# Fitting a minibinder to holo-[acyl-carrier-protein] synthase

The binder covered a patch of holo-[acyl-carrier-protein] synthase made of β-strands and neighbouring helices, where hydrophobic side chains lay among polar and charged ones. It was a 90-residue minibinder, and each new design was made by mutating the best design so far. The structures and binding outcomes described here all came from computation, and none was measured.

Target sequence: MLEISRVSLLLEGRHGERFVERVLTPAERRLAADKGKRRAEFIAGRFAAKEAISKAFGCGIGHTIGFLDMEIVPDNAGRPVAAISRECWARLGITEPESYNTHITITHQSELASAFAVIERKE

Starting binder sequence: SPADPKGVREAVWIIALPDDDGPIEVSDGYRAENPSDDDLLDAFRRVFEAASRRMLAAVGDTEEYRRELRAIFEAHEAKLREVLEERRRR

Here is the predicted structure of the unmutated complex.
């Protein structure tokens, strides 16, 4: 959960595009470009979701899981779906990524963006 | 090993606190082997309550922020219940 206005200020600063390139994949940057006034809200949501996923794996953002190892795009129902890179699964020591479900939810209010993640192994 | 825990499910919250150069985050989490649906719902409520207290302490405890946190709680709880219901149908 984070303040959307802080992301807006960051994006307006001299480092704003570098922040976007560090957090969003090319596909996500294309989605953000279509958001207009809600661009900061969108980026805040993706940032929160990627932090949640990294912590659900038990490591946080770092060498094992980077922001660009995760790509969050909507499914047909508009639900955010996370895709994790093959290289990231290998660094996690997971040889069967298909045996894992990652569930995410992203919610925005006027001041706050929030996300949570649930990672489970299929039985 | 984290690669092979049976039935491990985690719910993690990310809350950012304001700082000079970017968003500050506050997070909490829950990890268990084979948690029940009720265990996940209870963990979500505990994690969200803890995260909400940290956010209010950081940004100021106002009725507007409290209303936003209640709306966020309701949206996340509803989504978690949908996930749990879909899981039972598998």
């Amino acid at each position: 959960m984070l303040e959307i206005s802080r992301v807006s200020l960051l994006l307006e600063g001299r480092h704003g595009e570098r922040f976007v390139e560090r957090v969003l994949t090319p596909a996500e940057r294309r989605l953000a470009a279509d958001k207009g006034k809600r661009r900061a809200e969108f980026i805040a949501g993706r940032f929160a979701a990627k932090e949640a996923i990294s912590k659900a794996f038990g490591c946080g953002i770092g060498h094992t899981i980077g922001f660009l190892d995760m790509e969050i795009v909507p499914d047909n129902a508009g639900r955010p779906v996370a895709a994790i890179s093959r290289e990231c699964w290998a660094r996690l020591g997971i040889t069967e990524p298909e045996s894992y479900n990652t569930h995410i939810t992203i919610t925005h209010q006027s001041e706050l963006a929030s996300a949570f993640a649930v990672i489970e192994r299929k039985e | 090993s984290p690669a092979d825990p049976k039935g491990v499910r985690e719910a993690v919250w990310i809350i950012a606190l304001p700082d000079d150069d970017g968003p500050i985050e506050v997070s909490d989490g829950y990890r268990a082997e084979n948690p029940s649906d009720d265990d996940l719902l209870d963990a979500f409520r505990r994690v969200f309550e803890a995260a909400s207290r940290r956010m209010l302490a950081a940004v100021g405890d106002t009725e507007e922020y409290r209303r936003e946190l209640r709306a966020i709680f309701e949206a996340h709880e509803a989504k978690l219940r949908e996930v749990l219901e879909e899981r039972r149908r598998r």

At the start, the binder's second helix lay across the target's strands, reaching from Leu112 past Phe116 to Glu120. The binder's first helix and first strand both touched target Met1, and that strand also met target Ala52, Lys55 and Ala56.

## 1. Asp4Trp/Ala16Glu

Asp4Trp/Ala16Glu ranked worse than the starting design. In a binder loop, Trp4 reached target Ala56, Phe57, Tyr100 and Arg121, where aspartate had made no lasting contact. On the first strand, however, position 16 lost its backbone hydrogen bond to target Met1. Either mutation could have been responsible.

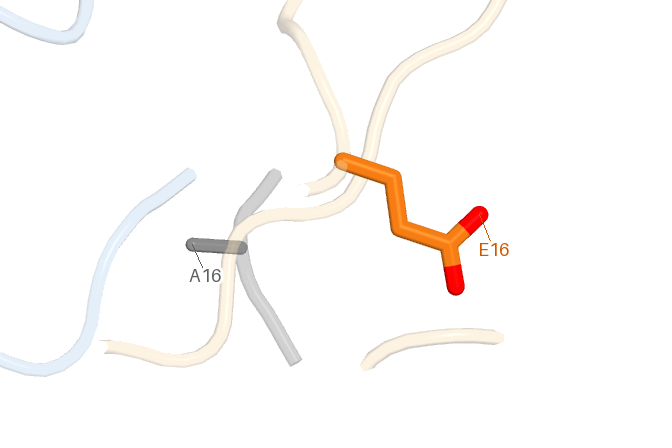
Ala16Glu, with the old binder laid onto the new pose, the old side chain gray and the new orange; target residues, blue elsewhere, were too distant to draw. These views use one predicted model apiece and draw its polar contacts as dashes; the description keeps to bonds found in a majority of the models.

## 2. Val12Ile/Ile72Lys

Predicted binding was weaker with Val12Ile/Ile72Lys. Binder strand residue 12 moved from target Ala56 to Phe116. On the second helix, Ile72 had rested against target Gln109, Leu112 and Ser114; lysine stayed against Leu112 and hydrogen-bonded to Thr107 and the target backbone. Those bonds may not have repaid the cost of partly burying a charge.

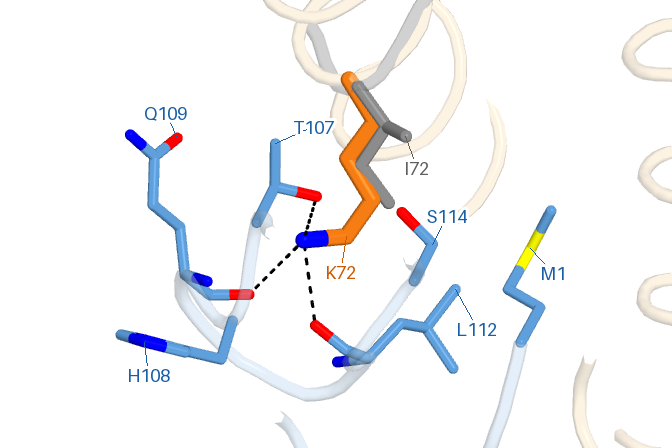
Ile72Lys among target Thr107, Gln109, Leu112 and Ser114.

## 3. Tyr65Phe

Tyr65Phe was predicted to be damaging. Without its hydroxyl, this second-helix ring still touched target Leu112, but lost its hydrogen bond to Glu3 and its contact with Glu111. The polar tip apparently suited these acidic surroundings.

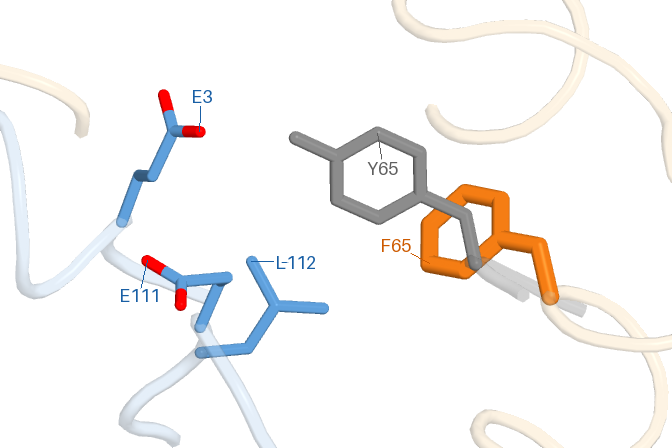
Tyr65Phe beside target Glu3, Glu111 and Leu112.

## 4. His76Met

His76Met ranked far worse. The second-helix histidine had nestled among target Thr105, Ser114, Ala115 and Phe116, hydrogen-bonding to Ser114. With methionine, the binder could not be placed reliably, suggesting that a flexible, nonpolar chain was a poor substitute for the polar ring.

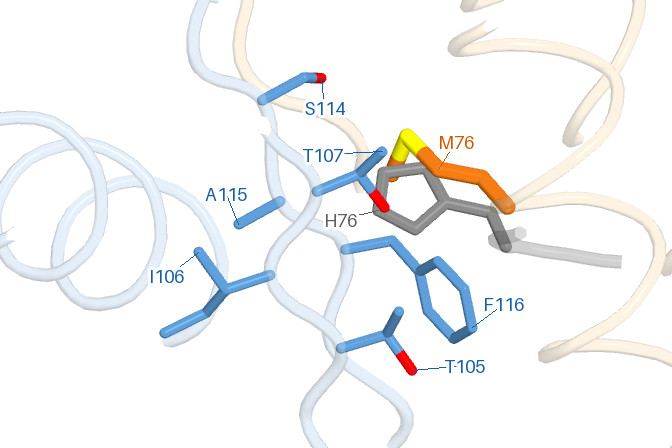
His76Met with target Thr105, Ser114, Ala115 and Phe116.

## 5. Ile15Phe

Ile15Phe left the ranking about the same. This first-strand position let go of target Met1, while binder Val26 gained a backbone hydrogen bond to it and binder Ile24 met target Arg6. The changes may have balanced out, and the starting design remained the best so far.

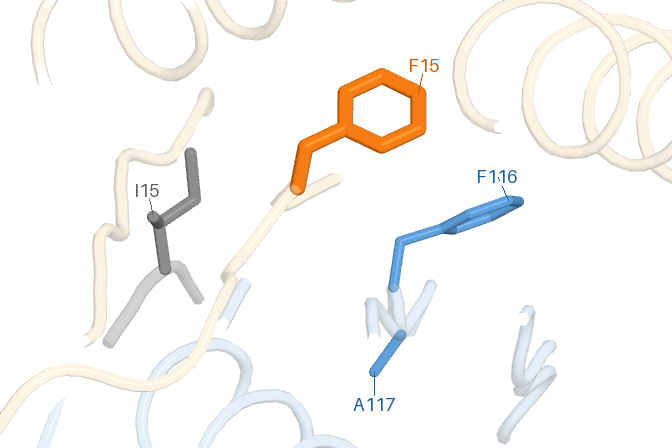
Ile15Phe near target Phe116 and Ala117, with the old binder laid onto the new pose.

## 6. Glu10Met/Val12Ile

With Glu10Met/Val12Ile, the modelled interaction got far stronger. On the binder's first strand, Glu10 had only grazed target Ile119, whereas Met10 lay against Phe116 and Val118. Binder residue 12 left target Ala56 for Phe116. The binder shifted, gaining a backbone hydrogen bond from its Gly7 to target Arg121 as its first helix left target Met1 and Glu3.

Covering the hydrophobic patch with nonpolar side chains plausibly favored this arrangement, although neither mutation was tested alone. Both were carried forward in the new best design so far.

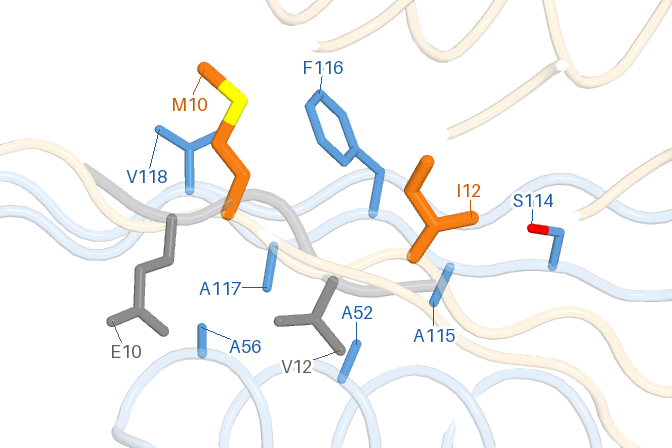
Glu10Met/Val12Ile with target Ala56, Phe116 and Val118.

## 7. Ile14Tyr

Ile14Tyr was predicted to be tolerated, ranking about level with the best design so far, and was not kept. Both side chains touched target Ser114 from the first strand, so the larger ring found no new partner.

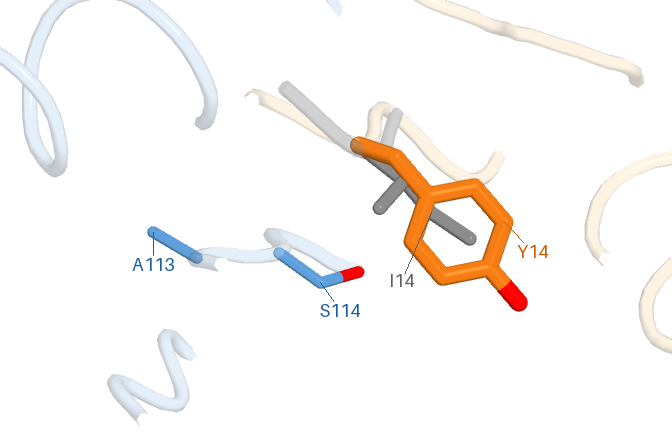
Ile14Tyr next to target Ala113 and Ser114.

## 8. Val8Leu/Leu80Trp

Val8Leu/Leu80Trp weakened predicted binding. Binder strand residue 8 made firmer contact with target Glu120, and helix residue 80 reached target Val118 as well as Phe116. But the binder moved, and its Trp13 lost a backbone hydrogen bond to target Ser114. The added bulk may have unseated the strand.

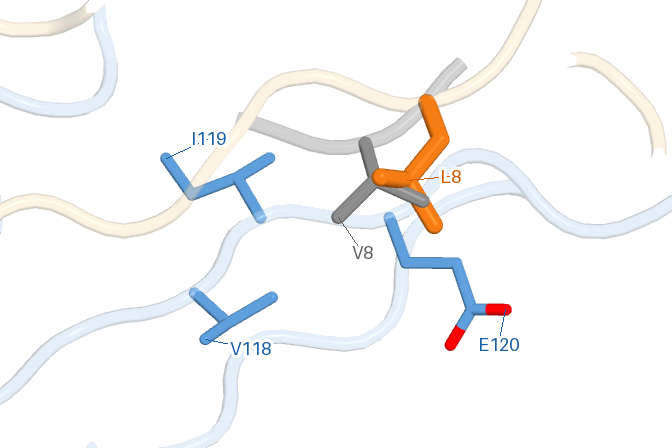
Val8Leu alongside target Val118, Ile119 and Glu120.

## 9. Leu17Pro

Leu17Pro made little difference to the ranking and was not retained. In this binder loop, leucine had touched target Arg6, while proline only brushed Glu3 and Glu111. The leucine contact seemed dispensable.

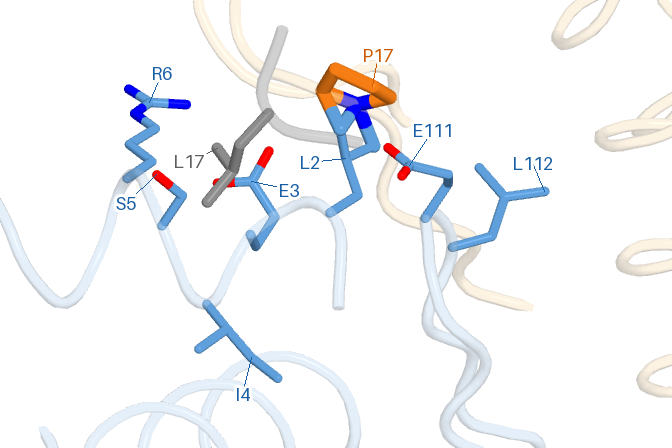
Leu17Pro near target Glu3, Arg6 and Glu111.

## 10. Met55Glu

Met55Glu was predicted to be severely damaging. This first-helix position still touched target Leu112, but now held a negative charge near target Glu3, and the binder shifted. Charge repulsion and a poorer match to the leucine were likely causes.

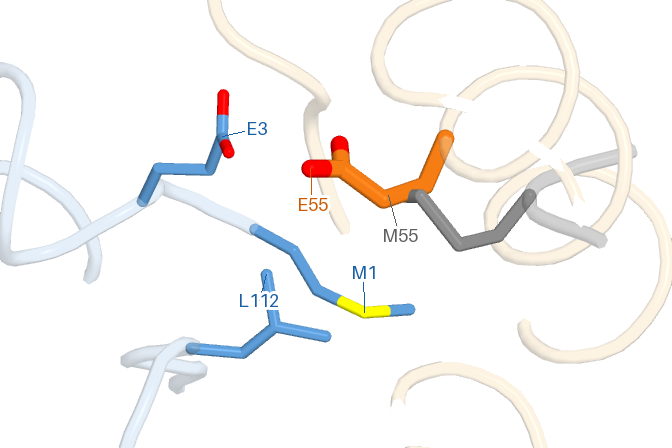
Met55Glu with target Met1, Glu3 and Leu112.

## 11. Ile14Leu/Glu68Leu

Predicted binding was essentially unchanged by Ile14Leu/Glu68Leu, and neither mutation was kept. Binder strand residue 14 loosened its contact with target Ser114. On the second helix, Glu68 had hydrogen-bonded to the backbone of target Ser110, Glu111 and Leu112; leucine stayed against this turn without those bonds. Removing a negative charge near target Glu111 may have offset their loss.

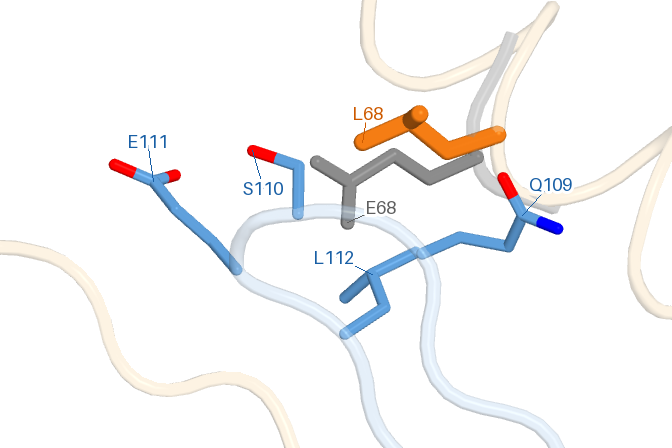
Glu68Leu at target Gln109, Ser110, Glu111 and Leu112.

## 12. Glu68Arg

Glu68Arg was predicted to be advantageous. Like leucine, arginine gave up the backbone hydrogen bonds while still touching target Gln109 and Ser110, but it also formed a salt bridge with Glu111. That attraction plausibly explained why reversing the charge helped where the design that removed it had only tied. Arg68 joined Met10 and Ile12 in the best design so far.

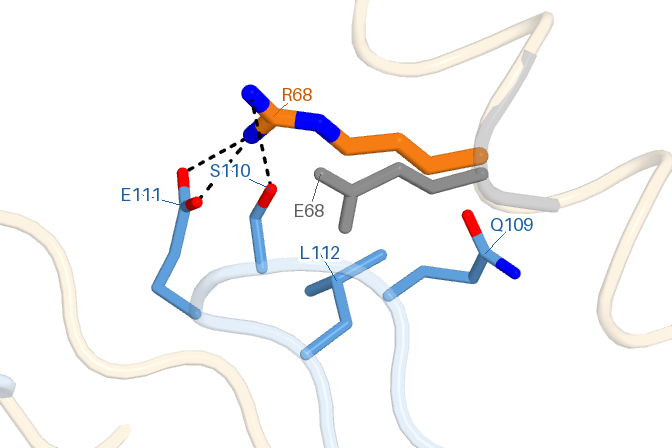
Glu68Arg at target Gln109, Ser110, Glu111 and Leu112.

## 13. Lys79Asn

The modelled interaction got far weaker with Lys79Asn. Both residues touched target Thr105 from the second helix, so the local contact did not explain the drop. The binder did shift, separating its Ser27 from target Lys55 and breaking the hydrogen bond from its Tyr65 to target Glu111.

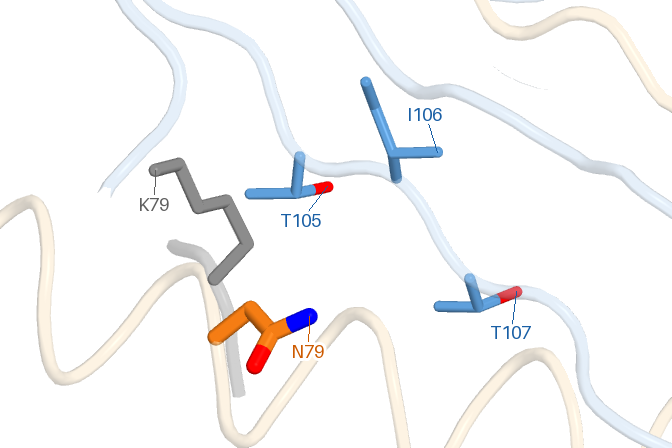
Lys79Asn near target Thr105, Ile106 and Thr107, with the old binder laid onto the new pose.

## 14. Ser1Thr/Arg87Lys

Ser1Thr/Arg87Lys ranked far worse. The binder's previously unengaged first residue now skimmed target Leu92, and lysine preserved the second helix's salt bridge to target Glu120. Neither change readily accounted for the result, though farther away binder Leu17 and Tyr65 lost their hydrogen bonds to target Glu111.

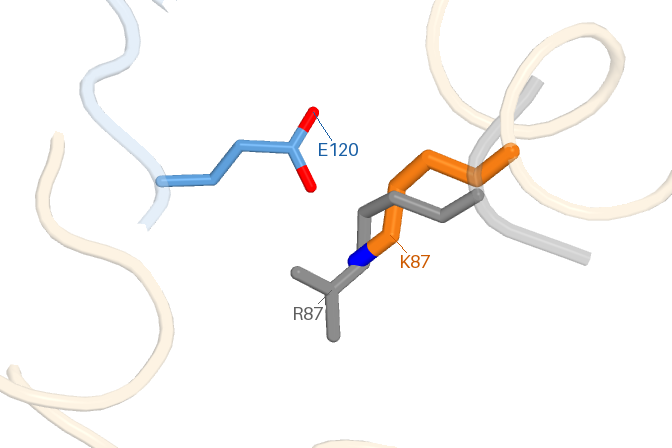
Arg87Lys beside target Glu120.

## 15. Val83Thr

Predicted binding was much weaker after Val83Thr. Valine on the second helix had sat against target His103, which the similarly sized but more polar threonine hardly reached. The binder shifted and its first strand lost hydrogen bonds to target Phe57 and Ser114, suggesting that this small nonpolar contact helped position the wider interface.

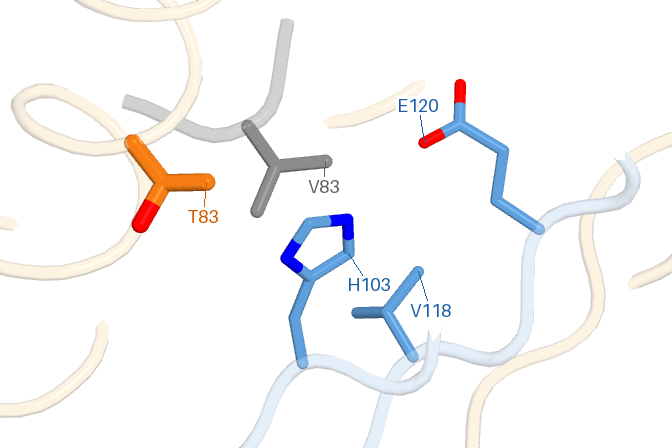
Val83Thr with target His103, Val118 and Glu120.

## 16. Ala11Met

Ala11Met was predicted to be tolerated, with no clear gain, and was not carried forward. This first-strand position kept its contacts with target Ala52, Lys55 and Ala56 and its backbone pairing with Ala117. There seemed to be room for a longer side chain, but little reward.

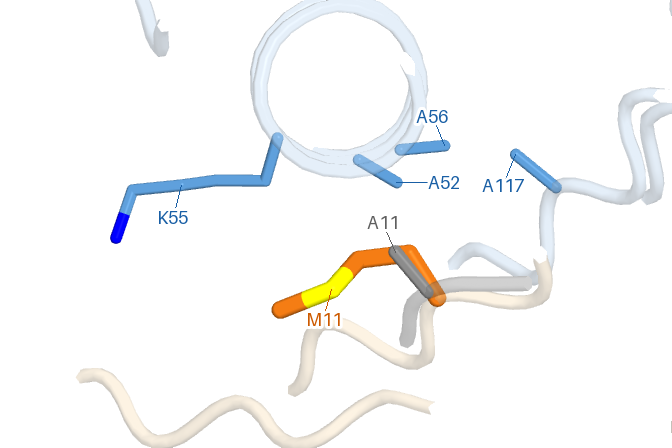
Ala11Met among target Ala52, Lys55, Ala56 and Ala117.

## 17. Met10Phe/Ile14Leu

Met10Phe/Ile14Leu ranked about the same, leaving the best design so far in place. On the first strand, phenylalanine covered target Phe116 and Val118 as methionine had, while Leu14 again had a looser hold on target Ser114. The hydrophobic patch appeared to accept either an aromatic ring or a flexible chain.

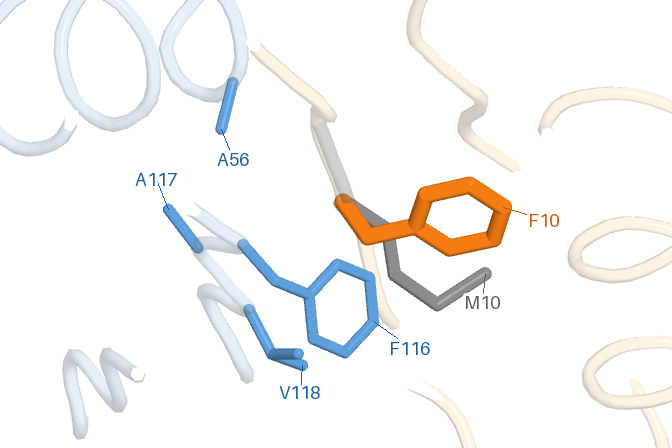
Met10Phe near target Ala56, Phe116, Ala117 and Val118.

## 18. Arg9Pro/Arg68Glu

Arg9Pro/Arg68Glu made the modelled interaction far weaker. Binder Arg9 had touched target Ala56, hydrogen-bonded to the Phe57 backbone and paired backbone to backbone with Ile119. Proline, which lacks the amide hydrogen used in strand pairing, kept none of this. Binder Glu68 regained its bonds to the target backbone but lost the Glu111 salt bridge, and the binder adopted a different pose. Both mutations may have contributed.

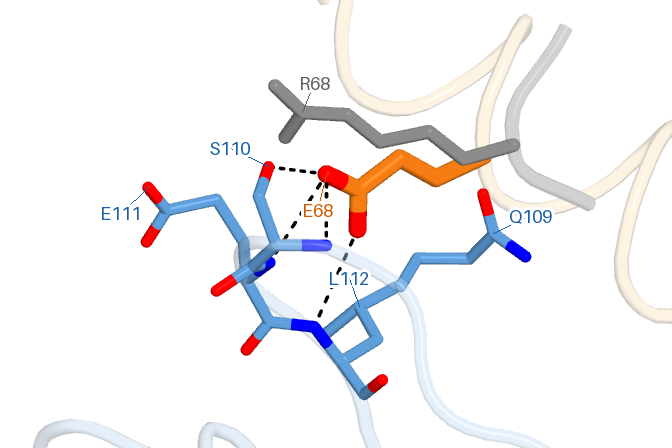
Arg68Glu at target Gln109, Ser110, Glu111 and Leu112.

## 19. Arg9Pro/Ala11Leu

Arg9Pro/Ala11Leu was predicted to be highly damaging. The two strand positions lost their backbone pairing with target Ile119 and Ala117, and binder Gly7 and Trp13 also lost hydrogen bonds as the pose shifted. Proline was the likelier cause, since position 11 had accepted methionine, but it was never tested alone.

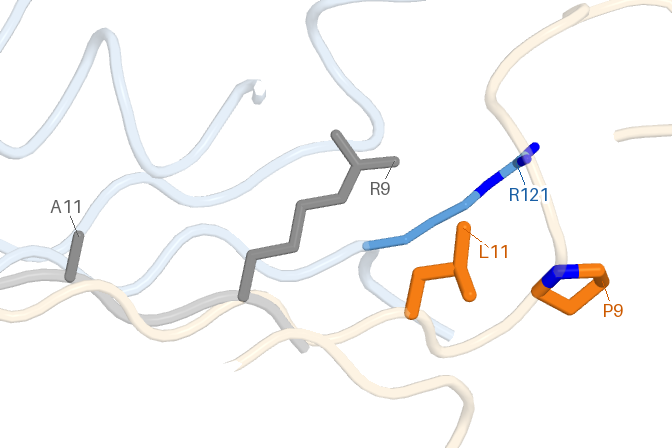
Arg9Pro/Ala11Leu near target Arg121, with the old binder laid onto the new pose.

## What this target wants from a binder

The best design overall was design 12, carrying Glu10Met/Val12Ile/Glu68Arg. It ranked far better than the start, and its interface was predicted with confidence.

Final binder sequence: SPADPKGVRMAIWIIALPDDDGPIEVSDGYRAENPSDDDLLDAFRRVFEAASRRMLAAVGDTEEYRRRLRAIFEAHEAKLREVLEERRRR

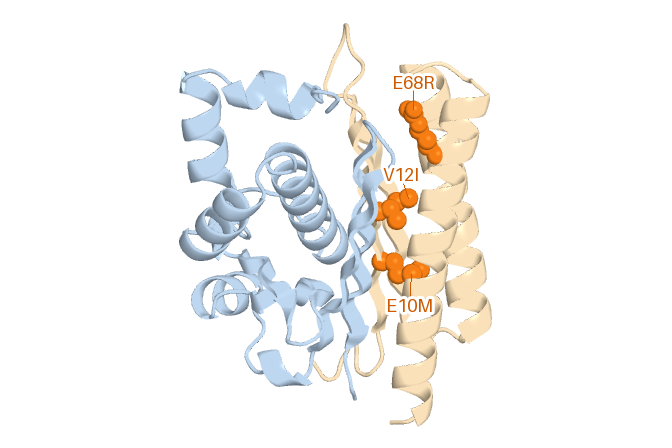
The whole final complex, with the target pale blue, the binder pale orange and the side chains that differ from the start as orange spheres.

The predictions favor a binder strand that pairs with the target's last strand, through the backbones of binder residues 7, 9, 11, 13 and 15. Hydrophobic side chains at binder positions 10 and 12 cover the patch formed by target Phe116 and Val118, with methionine or phenylalanine fitting at 10. Binder positions 11, 14 and 17 allow some variation.

On the binder's second helix, the predictions favor arginine at 68 opposite target Glu111, tyrosine at 65, histidine at 76 bonded to target Ser114, lysine at 79 and nonpolar valine at 83. Keeping binder Ile72, Leu80 and Arg87 also looks prudent, though they were changed only in double mutants.

They disfavor a negative charge at binder position 55 near target Glu3 and, on evidence from paired mutations, extra bulk at 8 and 80 together or proline within the pairing strand.